# Fitting a helical minibinder to a Roseibium surface protein

A face built from β-strands offers a binder an awkward mixture. Hydrophobic side chains that benefit from being covered lie beside threonines, an asparagine and a lysine, which need polar partners if they lose contact with water. How do two helices serve both?

The target is an RT0821/Lpp0805 family surface protein from Roseibium, possibly just one domain of it: MQVGTDDLKTPTILTGSIPSAADEAYTDLSVEDRQSIAKNFDTLDKDLASGAGLDDLKLPWLNGISGNSGTISEINSTAFTQTGCLGFKTTANTISGIKLYSGTACRDITQKFAVTALTVSDA

The starting binder has 64 residues: SSEDEIYERIIKILREILAYLDDELIEALKSGDKKEAKLISYAMPIIAFYIEYLEEILRERRNQ

The predicted pose of the binder on its target:
């Protein structure tokens, strides 16, 4: 008798929001910080279609709860059609100092972006 | 309208300033100039939000 259907594997890509193994930088910023960053990408539909000028955009974020803020730059959409993800850099202005991060934001099935990875970036 | 052109000129100038400040921020971070990096990094989102504000005003004027 063979009842060996290993059919229940939850694909991790369905959530896309699960933090990667490099999550120390990811957790430096609160959920609200990361949401403030990600909402900028939800407004880029026209720019994503054209591709022009994305790497020249400088987009601000502010978390009104924490007072943390920053500027998103170097948005890279070259893999977006295949992965649903954008690359970016952002500063983060926090009480503990100023850091530059490299990150990834991915659009989920609800068409909203979430930050899925952050690492401390070299300048 | 000529008022719309003024908004567009201001936005263009502010975007050029923002691009310049981003280059200066990277240089300040590379050189370890913490005072300059702090001044620039806190100023940039303020300028970028003001650009967004002006863009919203321009959109509202064009929808009348």
């Amino acid at each position: 008798m063979q009842v060996g259907t290993d059919d229940l594997k939850t694909p991790t890509i369905l959530t896309g929001s699960i933090p990667s193994a490099a999550d120390e930088a990811y957790t430096d910023l609160s959920v609200e910080d990361r949401q403030s960053i990600a909402k900028n990408f939800d407004t880029l539909d026209k720019d994503l279609a054209s591709g022009a000028g994305l790497d020249d955009l400088k987009l601000p974020w502010l978390n009104g709860i924490s007072g943390n803020s920053g500027t998103i730059s170097e948005i890279n959409s070259t893999a977006f059609t295949q992965t649903g993800c954008l690359g970016f850099k952002t500063t983060a202005n926090t009480i503990s100092g100023i850091k530059l991060y490299s990150g990834t934001a991915c659009r989920d099935i609800t068409q909203k972006f979430a930050v899925t990875a952050l690492t401390v970036s070299d300048a | 309208s000529s008022e719309d052109e003024i908004y567009e000129r201001i936005i263009k100038i502010l975007r050029e300033i923002l691009a310049y400040l981003d280059d200066e921020l990277i240089e300040a971070l590379k050189s370890g100039d913490k005072k300059e990096a702090k001044l620039i990094s806190y100023a940039m989102p303020i300028i970028a939000f003001y650009i967004e504000y002006l863009e919203e005003i321009l959109r509202e004027r064009r929808n009348q």

Every structure and binding change here is a computer prediction, not an experimental observation. Each mutant is built from, and compared with, the best design so far.

## The Ala123 edge and the Asn93 patch

L29F/K30G/F49L changes both helices. The binder's Leu29 and Lys30 rest against the target's Ala123, while its Phe49 covers the target's Pro60, Trp61 and Leu62. Which should bind more strongly, the mutant or the starting design?

Prediction: The starting design, by far. The mutant cannot be placed reliably on the target. Glycine may loosen the helix and leucine may cover less surface, but the effects cannot be separated.

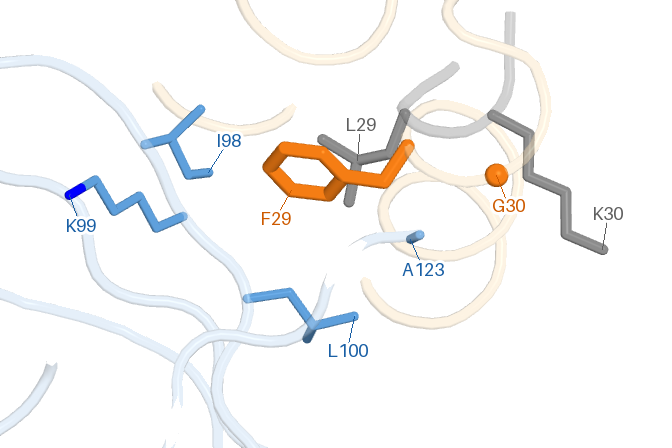
L29F/K30G near the target's Ile98, Leu100 and Ala123, with old side chains gray, new ones orange and target residues blue. In every panel, a dashed line is a polar contact in that particular model; the text follows the consensus of the predictions, so the two can differ.

In I26E/K30I/S41H, the binder's Ile26 and Lys30 start beside the target's Ala123. Its Ser41 hydrogen-bonds to the target's Asn93 and touches Ile98. Is this predicted to be an improvement?

Prediction: No, a large step backward, with no trustworthy bound structure. Histidine may be too bulky here, or glutamate unsuited to a nonpolar contact.

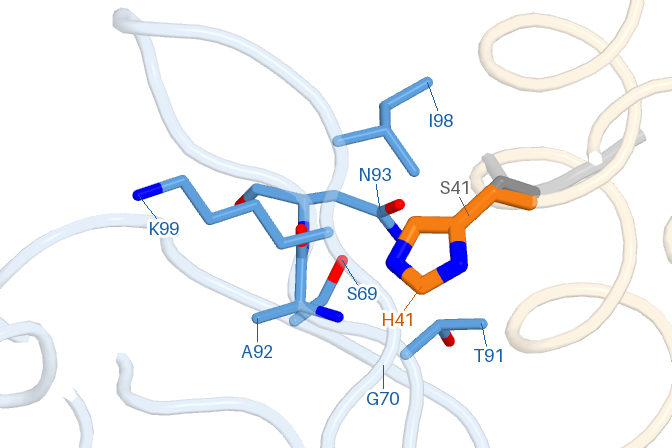
S41H laid onto the earlier design's pose, near the target's Thr91, Asn93 and Ile98.

S41A/M44E replaces that same serine, along with the binder's Met44, which lies against the target's Thr71. Is it expected to enhance affinity, reduce it or leave it alone?

Prediction: Strongly affinity-enhancing, and both mutations carry forward. Ala41 nestles against Asn93 and Ile98 without the old hydrogen bonds, and Glu44 hydrogen-bonds to Thr71. The binder also shifts, bringing its Leu18 to the target's Pro60 and its Ala19 to Lys58. A small, helix-friendly residue and a partner for threonine's hydroxyl plausibly suit this new seating.

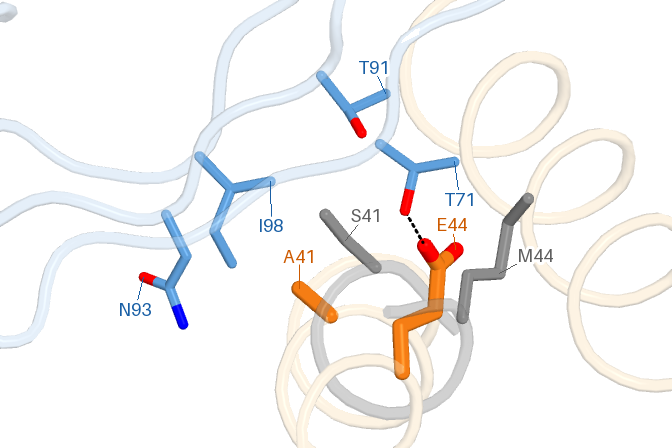
S41A/M44E with the target's Thr71, Thr91, Asn93 and Ile98.

## Across the site, from Lys58 to Ile98

D23I/L25V/L29I alters helix 1. Its Asp23 now forms a salt bridge with the target's Lys58, its Leu25 meets Thr91, and its Leu29 meets Ile98 and Lys99. Would ordering this mutant be expected to get us a better binder?

Prediction: No, a much worse one, whose position on the target is uncertain. Losing the charge pair could matter, as could adding β-branched residues, which suit helices less well than leucine.

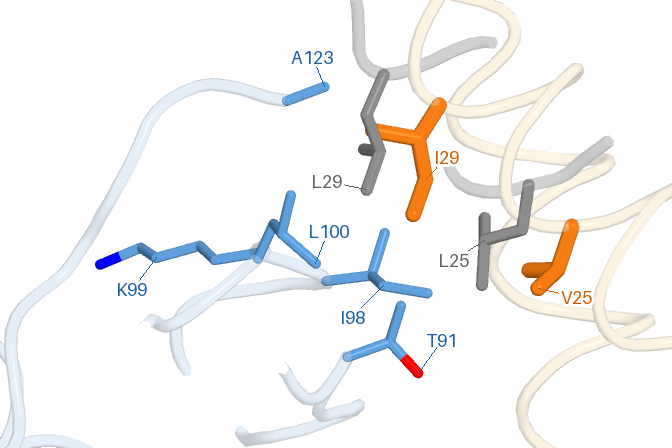
L25V/L29I near the target's Thr91, Ile98 and Lys99.

D23Q/L25N/L29F takes the same salt bridge and leucine contacts and substitutes two amides and an aromatic ring. How does it rank against the best design so far?

Prediction: The best design so far binds far more strongly. No dependable complex emerges. Both sets of replacements may disturb something these positions supply, though neither reveals which position matters.

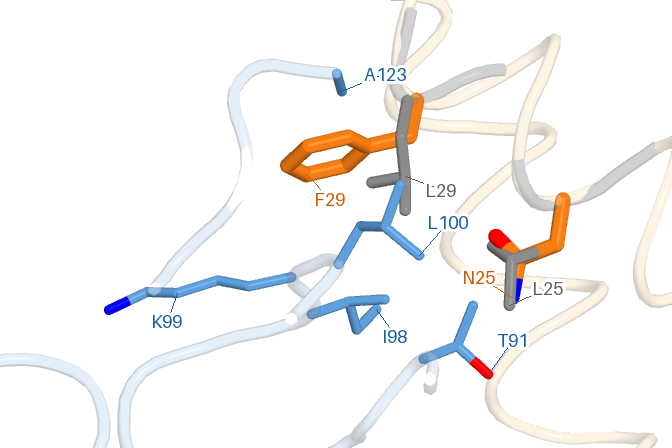
L25N/L29F laid onto the earlier design's pose, near the target's Thr91, Ile98 and Leu100.

With A19Y/K38I/A48V, the binder changes at Ala19, Lys38 and Ala48, which touch the target's Lys58, Ile98 and Pro60, respectively. Does the model see an improvement?

Prediction: No, a major setback, and the binding arrangement is unresolved. The two alanines may occupy spaces too tight for larger residues.

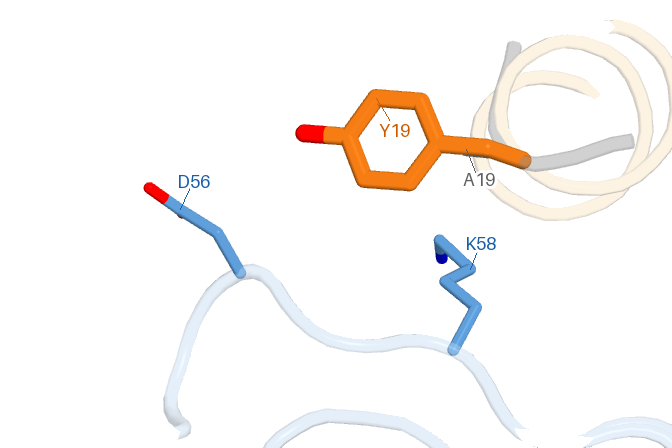
A19Y beside the target's Asp56 and Lys58.

## Pro60 and the polar strand residues

R15Y/L18I/Y42D changes the binder's Leu18, which sits on the target's Pro60, and its Arg15 and Tyr42, which make no lasting contact. What is the expected effect on affinity?

Prediction: Affinity-enhancing, so all three mutations stay. Tyr15 joins Ile18 on Pro60, and Asp42 hydrogen-bonds to the target's Asn93. The backbone of the binder's Ala41 also bonds to Asn93, while its Leu25 reaches Ile98 and its Phe49 reaches Leu62. Aromatic rings pair well with proline, and carboxylates with amide NH groups, so either may contribute.

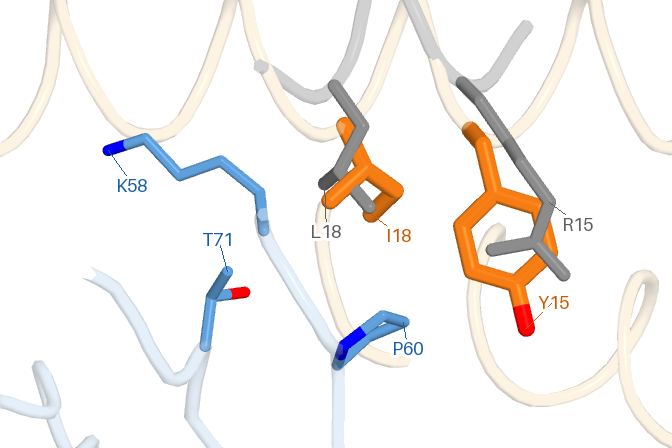
R15Y/L18I with the target's Lys58, Pro60 and Thr71.

I18M/D22G swaps the binder's Ile18, on Pro60, and its Asp22. The aspartate touches the target's Thr71, forms a salt bridge with Lys58 and hydrogen-bonds to Thr91. Should we expect a better binder?

Prediction: No, a far worse one, lacking a credible docked structure. Glycine removes the side chain and makes the helix more flexible, a plausible cost, though methionine may share responsibility.

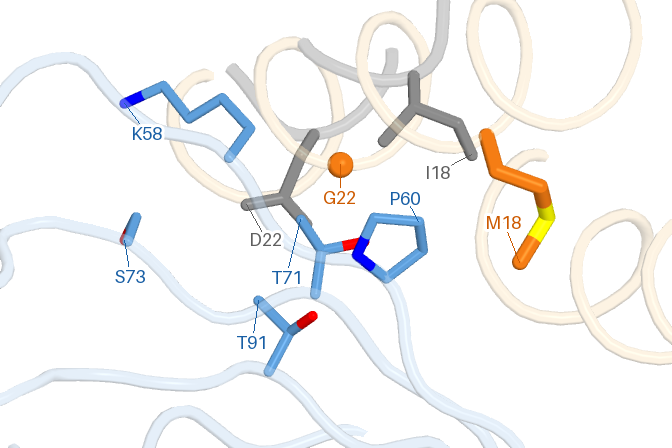
I18M/D22G near the target's Lys58, Pro60, Thr71 and Thr91.

I26P/L29I/E44R involves the binder's Ile26, against the target's Thr91 and Leu100, its Leu29, against Ile98, and its Glu44, bonded to Thr71. Which ranks higher, the mutant or the best design so far?

Prediction: The best design so far, by a wide margin. The model cannot settle where the mutant sits. Proline probably disrupts helix 1, and arginine cannot accept a hydrogen bond through its side chain as glutamate does.

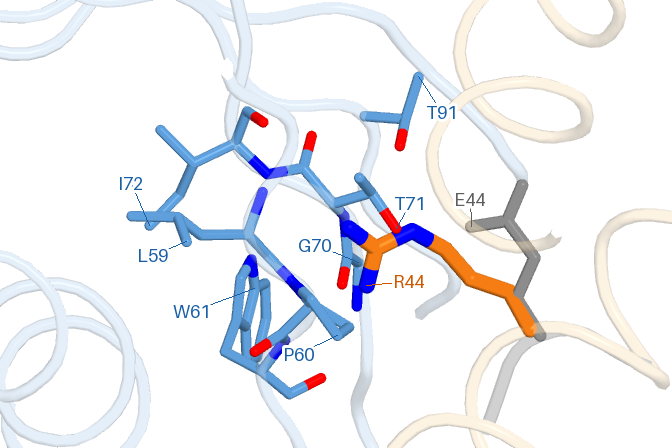
E44R laid onto the earlier design's pose, near the target's Pro60, Thr71 and Thr91.

## The two ends of the helix 1 contact

In Y15K/K30Y, the binder trades residue types between Tyr15, on the target's Pro60, and Lys30, on Ala123. Is that a predicted step forward?

Prediction: No, a long step back. Tyr30 touches Leu100 as well as Ala123, but Lys15 finds no stable partner and the binder's Phe49 leaves Leu62. Tyrosine seems more useful beside the proline.

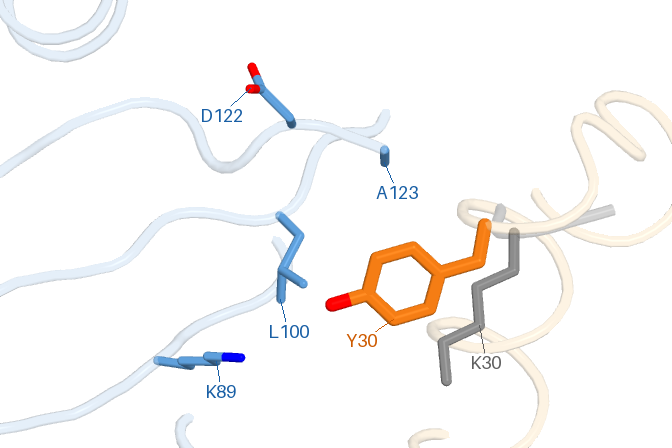
K30Y with the target's Lys89, Leu100, Asp122 and Ala123.

L29A/A37L/K38I reworks the binder around the target's Ile98, which Leu29 contacts and Ala37 and Lys38 only graze. Does predicted affinity rise, fall or hold?

Prediction: It falls sharply, and no convincing bound arrangement is found. Extra hydrophobic bulk on helix 2 may be a poor substitute for the leucine on helix 1.

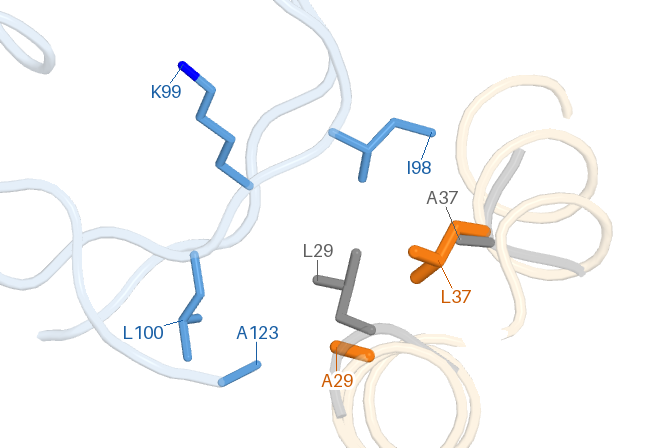
L29A/A37L laid onto the earlier design's pose, near the target's Ile98, Lys99 and Leu100.

## Around Lys58 and Pro60

A19S/D22A/R59E changes the binder's Ala19, beside the target's Lys58, and Asp22, with its bonds to Lys58 and Thr91. Its Arg59 has no regular target contact. Would this be a better binder to order, going by the model?

Prediction: No, an equivalent one, so it is not adopted. Ser19 still touches Lys58, Ala22 touches Lys58 and Thr71, and Glu59 stays clear of the target. The binder's Ile26 loses Thr91. Asp22's polar bonds appear dispensable, unless the other mutations compensate.

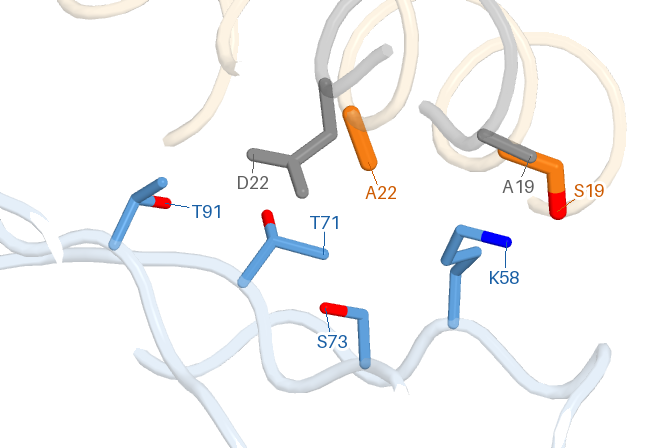
A19S/D22A with the target's Lys58, Thr71, Ser73 and Thr91.

For I18F/L25A/I51M, the binder's starting contacts are Ile18 on Pro60, Leu25 on Thr91 and Ile98, and a faint touch of Ile51 on Pro60. Does the mutant or the best design so far rank higher?

Prediction: The best design so far binds more strongly. Phe18 spreads over Lys58, Pro60 and Thr71, but Ala25 and Met51 make no sustained contact. The binder's Tyr15 moves from Pro60 to Lys58, and its Asp22 loses the Thr91 bond. The larger ring may displace its neighbour while alanine leaves a gap.

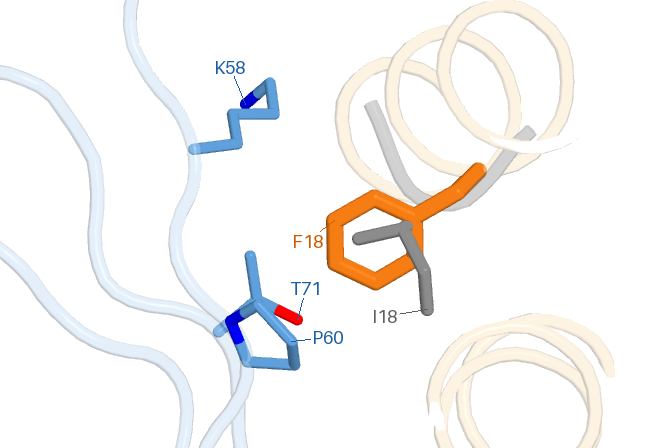
I18F against the target's Lys58, Pro60 and Thr71.

Y15R/A19S/D42Q replaces the binder's Tyr15, on Pro60, Ala19, on Lys58, and Asp42, bonded to Asn93. Is an improvement predicted?

Prediction: No, a steep decline. Arg15 and Gln42 only brush their partners, and the binder's Ala41 loses its backbone bond to Asn93. Ser19 keeps its contact and appeared earlier in a neutral mutant, so suspicion falls on positions 15 and 42.

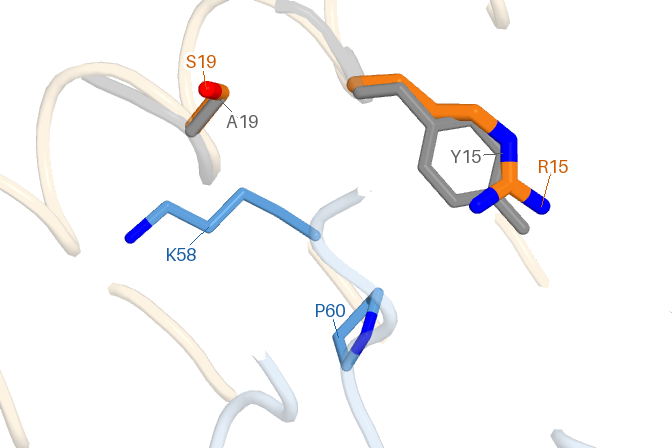
Y15R/A19S beside the target's Lys58 and Pro60.

D22Q/P45G changes the binder's Asp22, bonded to Lys58 and Thr91, and its Pro45, which rests on the target's Ser69. How should its effect on affinity be classed?

Prediction: Affinity-enhancing, and both mutations are kept. Gln22 gives up the salt bridge but still touches Lys58 and Thr71 and hydrogen-bonds to Thr91. Gly45 hardly reaches Ser69, and a few contacts elsewhere disappear, so contacts do not explain the gain. Glutamine favors helices more than aspartate does, and removing proline may relax helix 2.

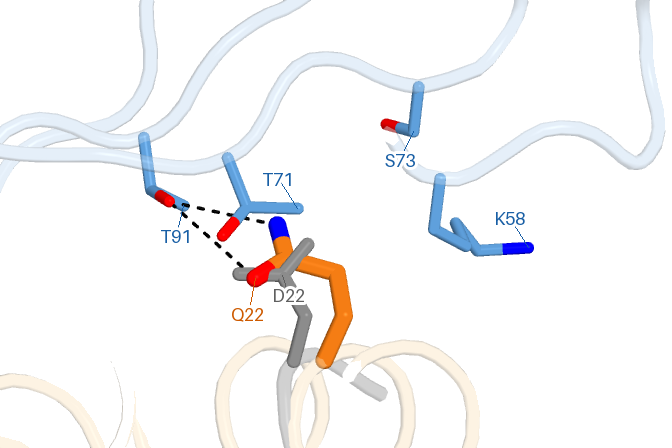
D22Q with the target's Lys58, Thr71, Ser73 and Thr91.

## The Pro60 to Leu62 strand

I18V/E52Y modifies the binder's Ile18, now against the target's Lys58 and Pro60, and its Glu52, which skims Lys39 and Leu62. Would ordering it give us a better predicted binder?

Prediction: No, about the same, and it is set aside. Tyr52 hydrogen-bonds to the Pro60 backbone and lies on Trp61 and Leu62, while Val18 retains only Pro60. A gain and a loss may cancel, or neither may matter much.

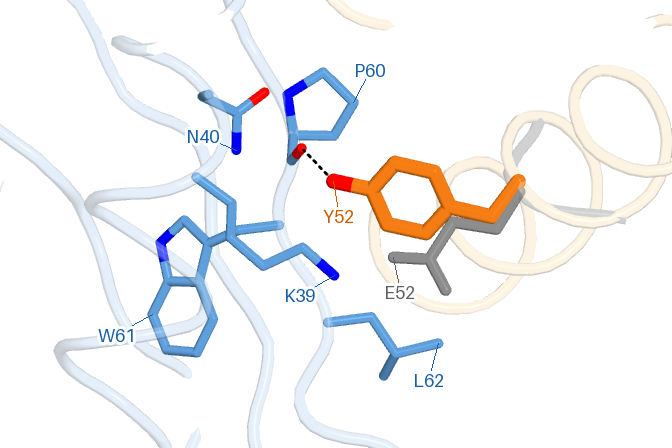
E52Y with the target's Lys39, Pro60, Trp61 and Leu62.

K30M/I51F/E52V replaces the binder's Lys30, on Ala123, along with Ile51 and Glu52, which lightly touch Pro60 and the Lys39/Leu62 pair, respectively. Which is favored, the mutant or the best design so far?

Prediction: The best design so far binds more strongly. Met30 keeps Ala123 and Phe51 settles on Pro60, but Val52 loses touch. The binder's Tyr15 again moves from Pro60 to Lys58, and its Ala19 and Ala41 lose Lys58 and Asn93, respectively. The added ring may crowd the proline.

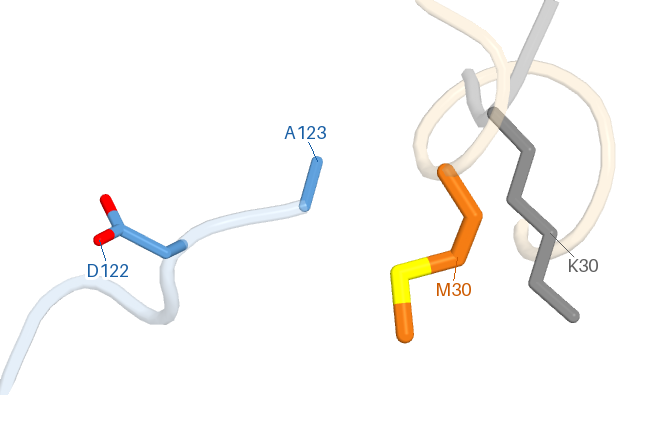
K30M beside the target's Asp122 and Ala123.

## What this target wants

The best design overall combines R15Y/L18I/D22Q/S41A/Y42D/M44E/P45G. It is predicted to bind far better than the start, with a confidently modelled interface: SSEDEIYERIIKILYEIIAYLQDELIEALKSGDKKEAKLIADAEGIIAFYIEYLEEILRERRNQ

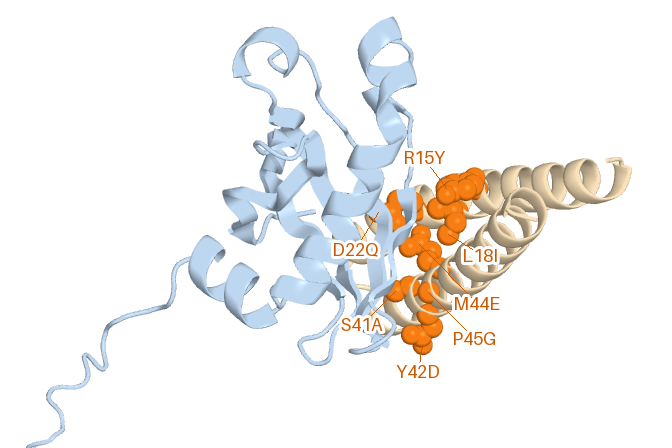
The final complex, with the target pale blue, the binder pale orange and side chains that differ from the start as orange spheres.

The predictions favor nonpolar cover for the target's Pro60: an aromatic ring at binder position 15, a medium aliphatic residue at 18 and alanine at 48, with Phe49 on neighbouring Leu62. Farther along, the binder's Leu25, Ile26 and Leu29 cover Thr91, Leu100 and Ile98. Small residues suit position 19, by Lys58, and position 41, by Asn93 and Ile98.

They also favor hydrogen-bond partners for the polar strand residues: the binder's Gln22 for Thr91, Glu44 for Thr71, and Asp42 and Lys38 for Asn93. A salt bridge from position 22 to Lys58 appears optional.

The models argue against glycine or proline in the contacting stretch of helix 1, a positive charge at 15, extra rings at 18 or 51, and shrinking the leucines at 25 and 29. Because every mutant combines changes, these preferences are inferences about groups of residues, and real binding remains untested.